A binder for this site on the DUF192 domain-containing protein from Betaproteobacteria faces a mixed chemical problem. The surface is built mostly from loops, where aromatic and aliphatic side chains lie among histidines, serines and basic residues. A partner has to cover the greasy patches while giving the polar groups something in return for the water they lose.

The target sequence is: MLRCRFFTLIILLLLAVESSATQTVPPAIPLKILNHRLSAEIAHTPTARSKGLMHRTQLDKNSGMLFIFPKTNIYSMWMLNTFIPLSVAFLDEKGVILNIADMSPHSLASHSSAQPAKYALEMNLGWFTEKNITTGVQVEGLEQAPQAE

The starting design is a 93-residue minibinder: ESEEFRQKLVALMTEMFRQDLELFEEFREFFRKKAREDGRSPEFDVVLDDEGYIFLTGPDEGDPNIMDAFLRYQRDFLEEVLGVEDVEEFVNQ

Folding the sequences together gives this model.
Amino acid sequence: MLRCRFFTLIILLLLAVESSATQTVPPAIPLKILNHRLSAEIAHTPTARSKGLMHRTQLDKNSGMLFIFPKTNIYSMWMLNTFIPLSVAFLDEKGVILNIADMSPHSLASHSSAQPAKYALEMNLGWFTEKNITTGVQVEGLEQAPQAE
Amino acid sequence: ESEEFRQKLVALMTEMFRQDLELFEEFREFFRKKAREDGRSPEFDVVLDDEGYIFLTGPDEGDPNIMDAFLRYQRDFLEEVLGVEDVEEFVNQ
């Protein structure tokens, strides 16, 4: 009787840990812009998009987050509860960069897409500028992205 | 409003709710009422995360006016519910 309860408790703990880890780490996909490769975590659900990169204390040099919106529209981004400095590139449905904005930690200023966007890609501050990536550049690899929810 | 004021307002509200979860629940109810009056989705909501920070949830994400509404509801709460007469002075103490 005691061994069964202990065994059940261990199974429930393992299941909870696995479920939590699976739900909190969205899949990442490889993207390419010009000759530069990056790994983008996916934010395709309302909850994942709302959280974004909040509370992160660091982001690997060539890591970022791809926001996937349910429809093409004018979108805004902000840095509520976001501790690391970021740059955002807004992308059209084809993955072409519409505009890029630099965003300060904790800032509540809204940064809007210049035209209707389907995606937003967040990287460490200055990542696009350092690599001479500007408006009109194609982001490659978006065929791997899931549909937004 | 200045960016500095906006950040101070959010920080003040966050600190108040960390110290008083019943106050947060009162704010959440007020927030939902204001959001519905503005015609926002019934799923648009405000929550405290595991670290005690306020953040927004629901299908209205990306709306260019959403941050302005979030900040306005906080000012309205201080004034209408808590009876603060001069919100700018209170926040800038």

All structures and outcomes described here are computed predictions, and none has been measured in an experiment. Each variant makes one replacement in the best design so far and is compared with that design.

In this binder, M67R is predicted to reduce binding. M67, in helix 3, rests against target W78, L80 and L108, whereas the arginine variant cannot be placed reliably on the target. A charged group is probably a poor match for this hydrophobic patch, and methionine stays.

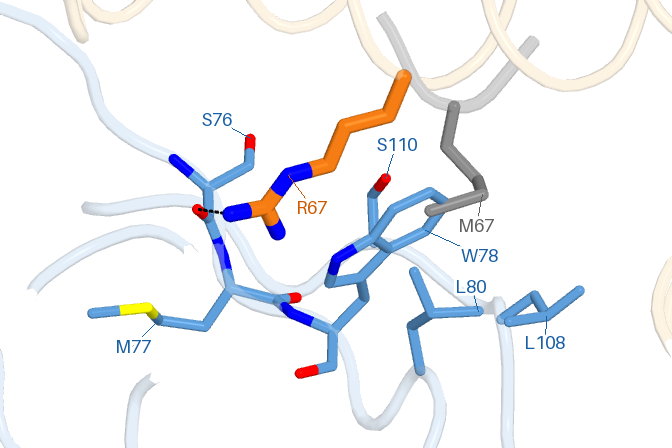
M67R is shown near target W78, L80 and L108, with the old side chain in gray, the new one in orange and target residues in blue. Only one of the repeated predictions is pictured each time, with dashes for its possible hydrogen bonds; the description keeps to bonds found in a majority of the models.

In the F55W variant, modelled recognition of the target is about equal to that of the starting design. F55, on strand 2, lies against target K51 and M54, and tryptophan keeps both contacts and adds S50. Elsewhere, binder E51 gains a hydrogen bond to target H55, and binder L71 takes over from V10 in touching target L108. The site seems to accept a larger ring without rewarding it, so phenylalanine is kept.

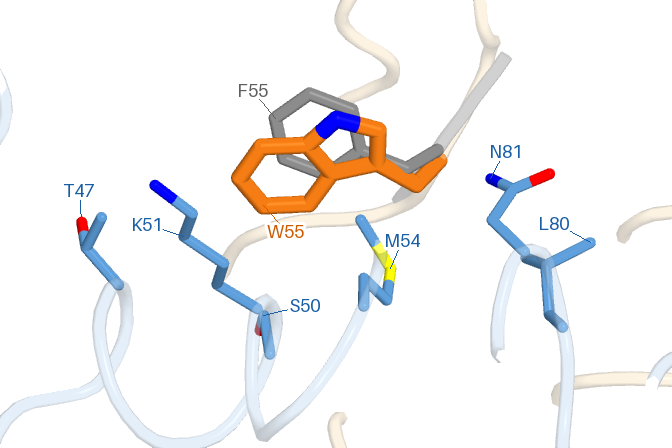
F55W is shown with target S50, K51 and M54.

Under E3M, predicted affinity for the target goes down sharply. E3, in helix 1, hydrogen-bonds to target S107 and to the backbone of L108 and A109. Methionine has a similar reach but no carboxylate to accept those bonds, which may be why no convincing complex emerges.

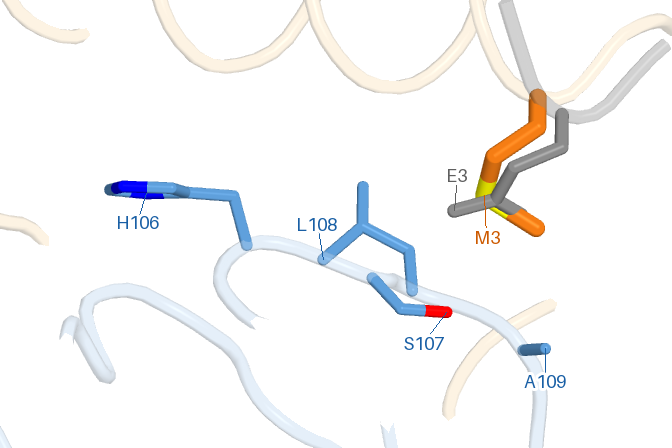
E3M is shown beside the target loop from H106 to A109.

According to the prediction, the Y53R variant binds the target far worse than the best design so far. Y53, on strand 2, nestles against target H55, N81 and F83, while the arginine variant has no dependable binding mode. A neutral aromatic ring likely suits these flat neighbors better than a flexible, charged chain.

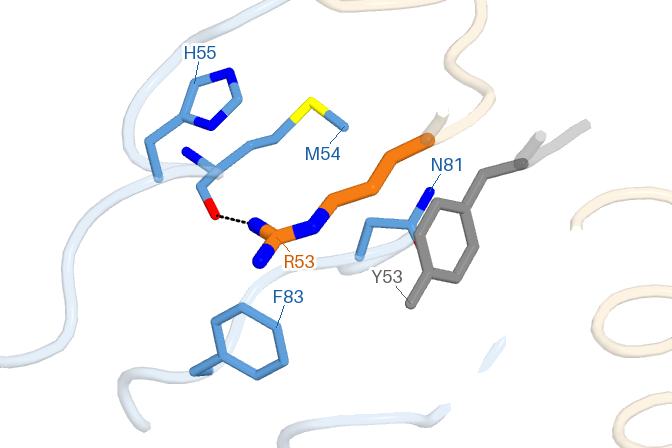
Y53R is shown with target H55, N81 and F83.

With E3R introduced, the computed affinity of the binder falls steeply, and its position on the target becomes uncertain. Arginine is polar, but its side chain donates hydrogen bonds where glutamate accepts them. Together with E3M, this suggests that the target loop around S107 needs a good acceptor.

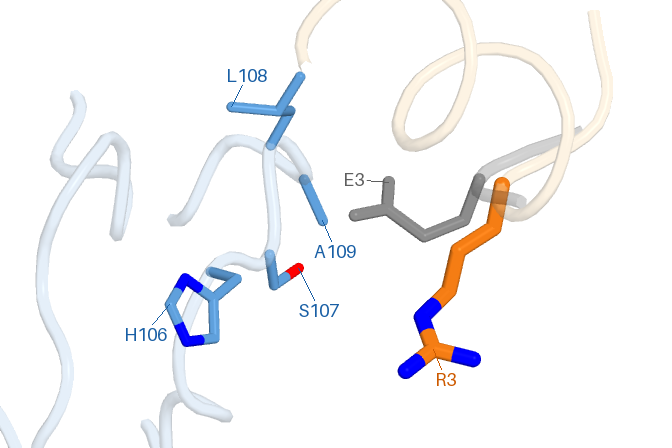
E3R, overlaid on the earlier pose, is shown with target S107, L108 and A109.

In this binder, D49T is expected to reduce binding greatly. D49, on strand 1, hydrogen-bonds to target H55, and the threonine variant yields no trustworthy complex. A hydroxyl can also bond to histidine, but it may lack the charge or geometry needed here. The starting design remains the best so far.

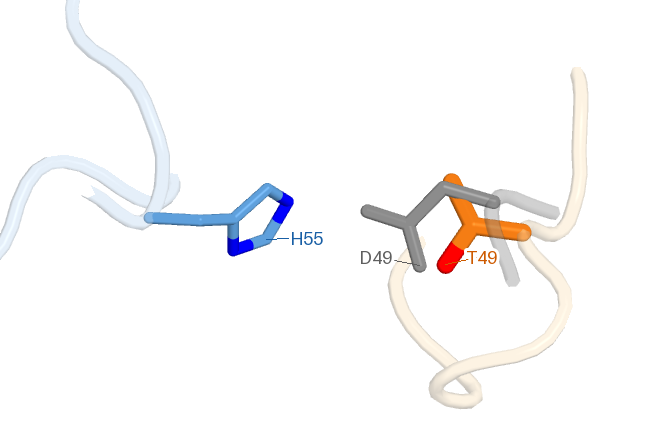
D49T, overlaid on the earlier pose, is shown with target H55.

In the G62S variant, predicted recognition of the target improves over the best design so far. G62, in a binder loop, makes a backbone hydrogen bond with target S76. Serine instead touches target N73 and Y75, and the neighboring E61 now supplies the backbone bond to S76. E61 also gains contact with target F69 and Y75, and binder Q7 with target H106. The benefit may come from a reseating of the loop as much as from serine itself. G62S is carried forward.

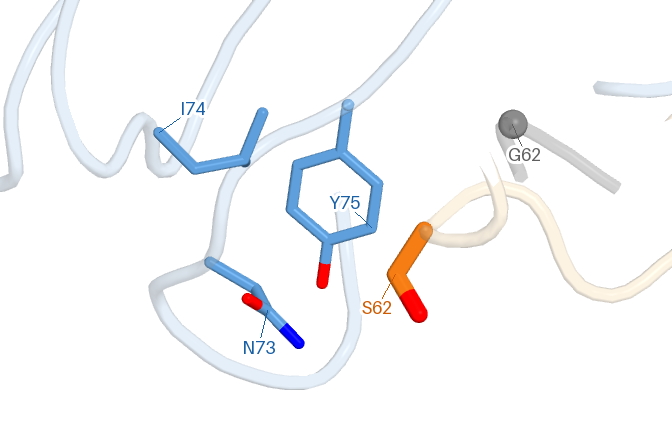
G62S is shown with target N73, I74 and Y75, with the old binder overlaid on the new pose.

Under L71Y, modelled affinity goes down a long way. L71, in helix 3, leans on target L108, a natural pairing of two aliphatic side chains. The tyrosine variant finds no clear placement, perhaps because its long, rigid side chain crowds this spot.

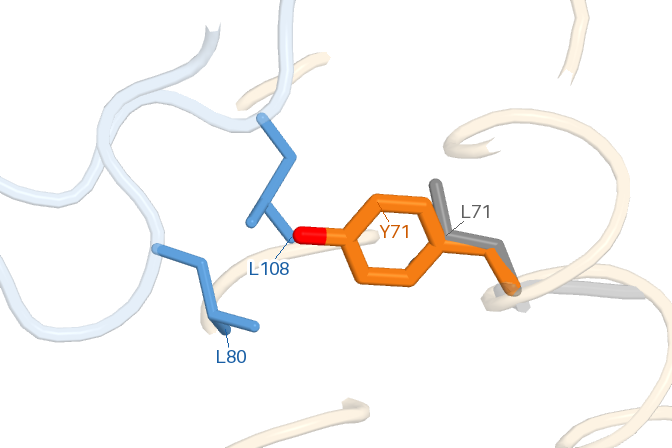
L71Y, overlaid on the earlier pose, is shown with target L80 and L108.

According to the prediction, the V10I variant binds far worse than the best design so far. V10, in helix 1, touches target L108, and isoleucine reaches L80 as well. Binder Q7 gains a hydrogen bond to the backbone of target H106, while binder M67 loses contact with L108. These shifts do not readily explain so large a drop, and they show that an added contact need not be a benefit.

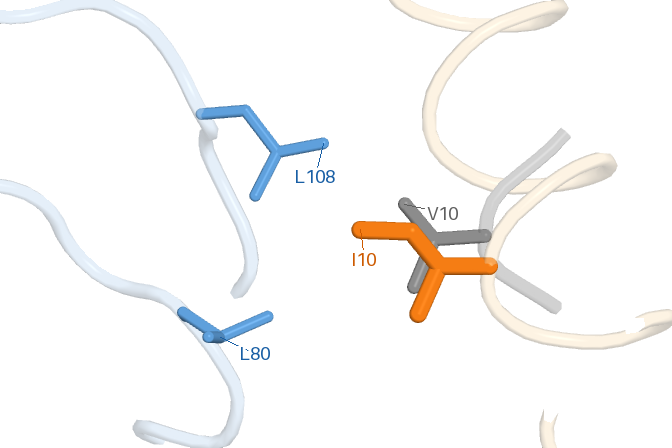
V10I is shown with target L80 and L108.

With I66Y introduced, predicted affinity falls heavily. I66, in helix 3, sits against target W78. Tyrosine could in principle stack on tryptophan, yet the variant has no well-defined bound arrangement, so the space may not fit a ring.

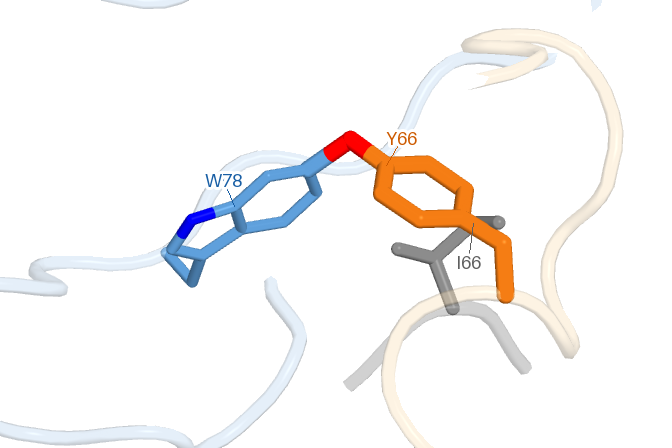
I66Y is shown with target W78.

In this binder, D49S strongly reduces computed binding. Aspartate bonds to target H55, while serine, like threonine, leaves the complex unresolved. Because serine is unbranched, the missing carboxylate is a likelier common cause than the shape of threonine.

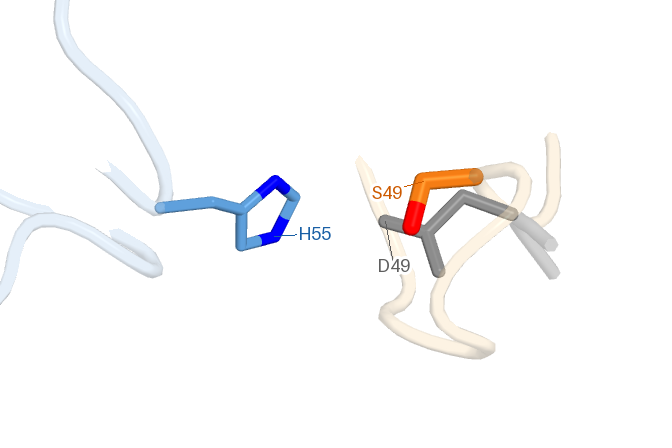
D49S is shown with target H55.

In the R6V variant, recognition of the target is predicted to be much poorer than in the best design so far. R6, in helix 1, only grazes target L108, so its contacts do not explain why the variant lacks a reliable fit. One possibility is that valine, which favors helices less than arginine does, unsettles the helix carrying E3.

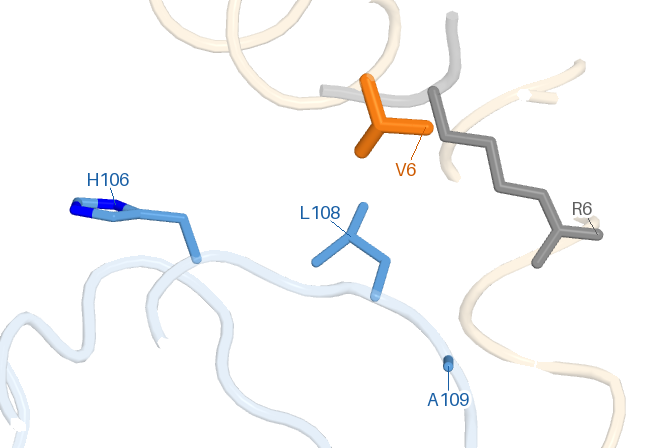
R6V is shown with target H106, L108 and A109.

Under E61G, expected affinity goes down sharply. The binder's loop residue E61 forms a salt bridge with target R49, lies against F69 and Y75, and bonds backbone to backbone with S76. Glycine merely brushes Y75 and S76. Binder D60 picks up target Y75, but binder F55, L56 and S62 lose their contacts with target K51, L80 and N73, respectively. Glutamate appears to anchor the loop through both its charge and its length.

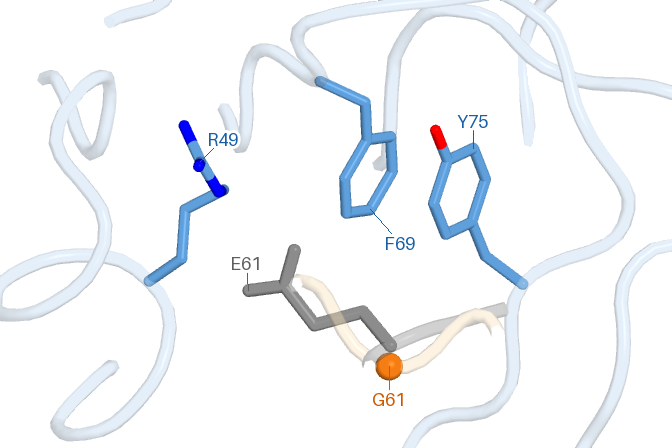
E61G is shown with target R49, F69 and Y75.

According to the prediction, the M67Y variant binds worse than the best design so far. Methionine here touches target W78 and L108, whereas tyrosine keeps W78, gives up L108 and hydrogen-bonds to the backbone of S76. Binder F70 gains contact with W78, but binder I66 loses it, and binder L56 leaves target L80. The bulky ring may disturb its neighbors more than the new bond can repay. G62S is still the only replacement retained.

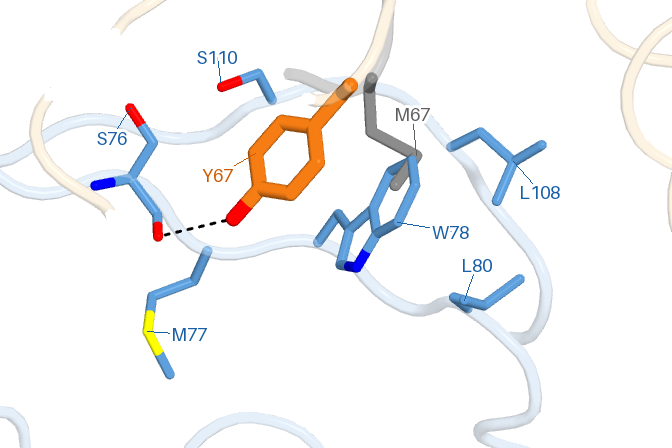
M67Y is shown with target S76, W78, L80 and L108.

With L71V introduced, the predicted affinity of the binder rises greatly. Leucine rests on target L108, which the shorter valine hardly reaches. Binder V10 also loses contact with L108, and binder S62 with target N73, while the backbone of binder P64 gains a hydrogen bond to target S110. Less bulk may let helix 3 settle more favorably, which would also fit the poor result with tyrosine. L71V is carried forward alongside G62S.

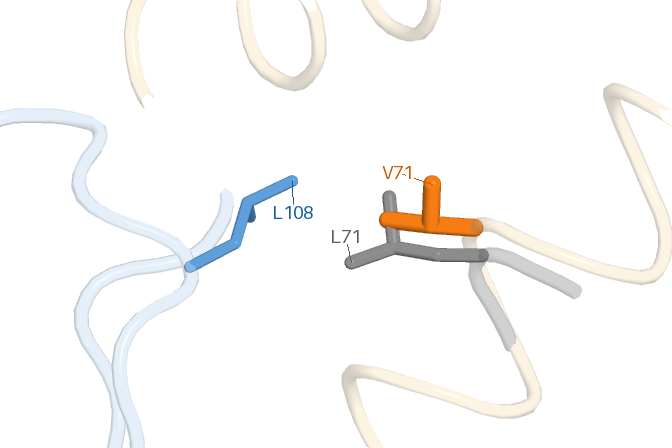
L71V is shown with target L108.

In this binder, M67P is predicted to boost binding. Methionine now spans target W78, L80 and L108, while proline touches only W78. Binder L56 and F70 gain contact with W78, as L56 leaves target L80 and binder P59 leaves W78. Proline is often tolerated near the start of a helix, and its compact, nonpolar ring may let neighbors gather around the tryptophan in a way that the larger arginine and tyrosine do not. M67P joins the best design so far.

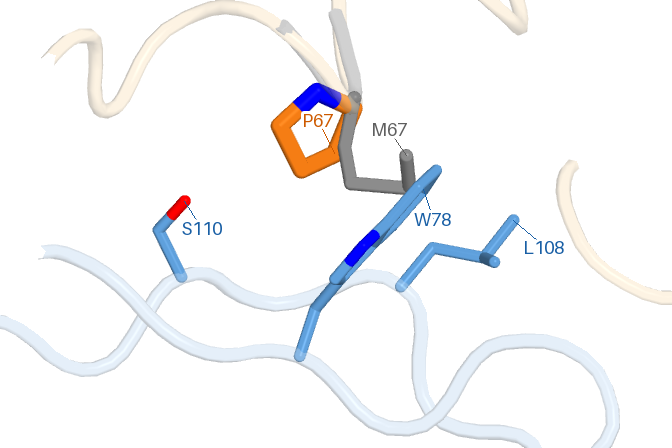
M67P is shown with target W78, L108 and S110, with the old binder overlaid on the new pose.

In the D49L variant, modelled recognition is far poorer than in the best design so far, and no credible complex forms. Leucine branches much as aspartate does, but its side chain cannot hydrogen-bond to target H55. As with threonine and serine, the result points to a need for the carboxylate.

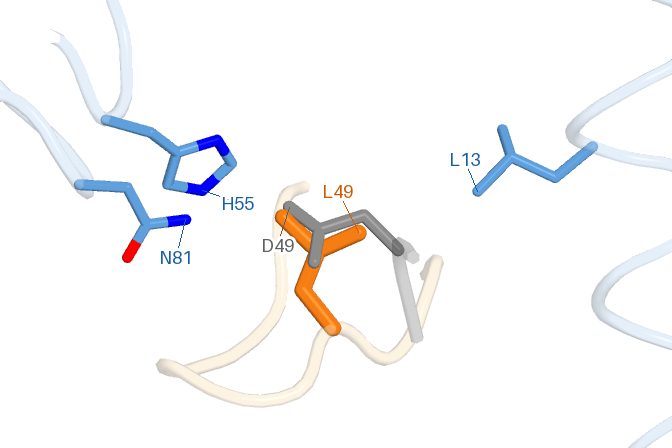
D49L, overlaid on the earlier pose, is shown with target H55 and N81.

Under P59F, predicted affinity goes down. At this binder loop position, proline and phenylalanine both just skim target S50. Binder E3 gains a hydrogen bond to the backbone of target A109, and the backbone of binder L56 gains one to S50, but binder E61 loses contact with target F69. The contacts give no clear explanation, though proline's rigidity may help to position E61. Proline stays.

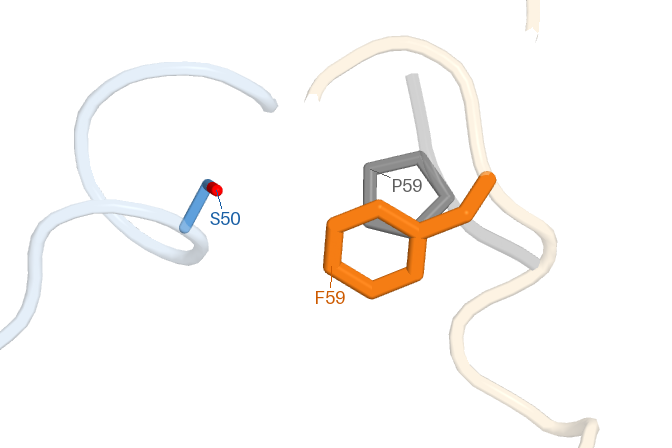
P59F is shown with target S50.

The best design overall combines G62S, M67P and L71V, and is predicted to bind far better than the start. Its sequence is: ESEEFRQKLVALMTEMFRQDLELFEEFREFFRKKAREDGRSPEFDVVLDDEGYIFLTGPDESDPNIPDAFVRYQRDFLEEVLGVEDVEEFVNQ

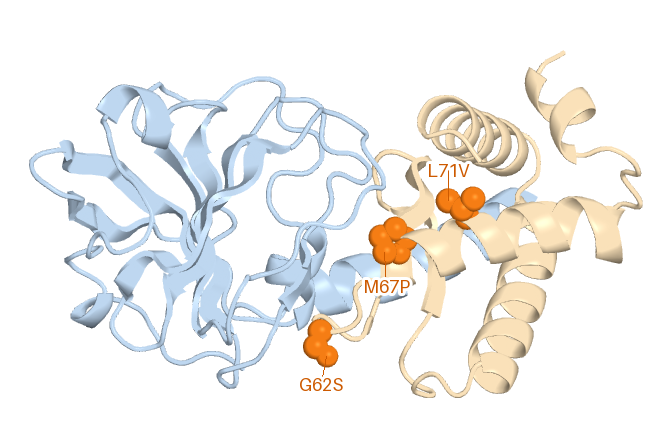
The final complex is shown with the target in pale blue, the binder in pale orange and the side chains that differ from the start as orange spheres.

The predictions favor a binder with acidic side chains at separate polar anchors: E3 for the target loop at S107 and L108, D49 for target H55, and E61 for target R49 and the rings of F69 and Y75. On strand 2, they favor aromatic residues, with Y53 against target H55, N81 and F83, and either phenylalanine or tryptophan at position 55 against target K51 and M54. Between them, the backbone of binder I54 bonds to target N81.

Around target W78, L80 and L108, the modelled preference is for nonpolar cover without extra bulk. Binder L56, P67 and F70 surround the tryptophan, and a small valine does best of the residues tried at position 71. Serine is favored over glycine at binder position 62, and R6 and P59 are worth keeping. The predictions argue against removing the anchoring carboxylates, placing arginine at binder position 53 or 67, enlarging V10, or putting tyrosine at position 66, 67 or 71.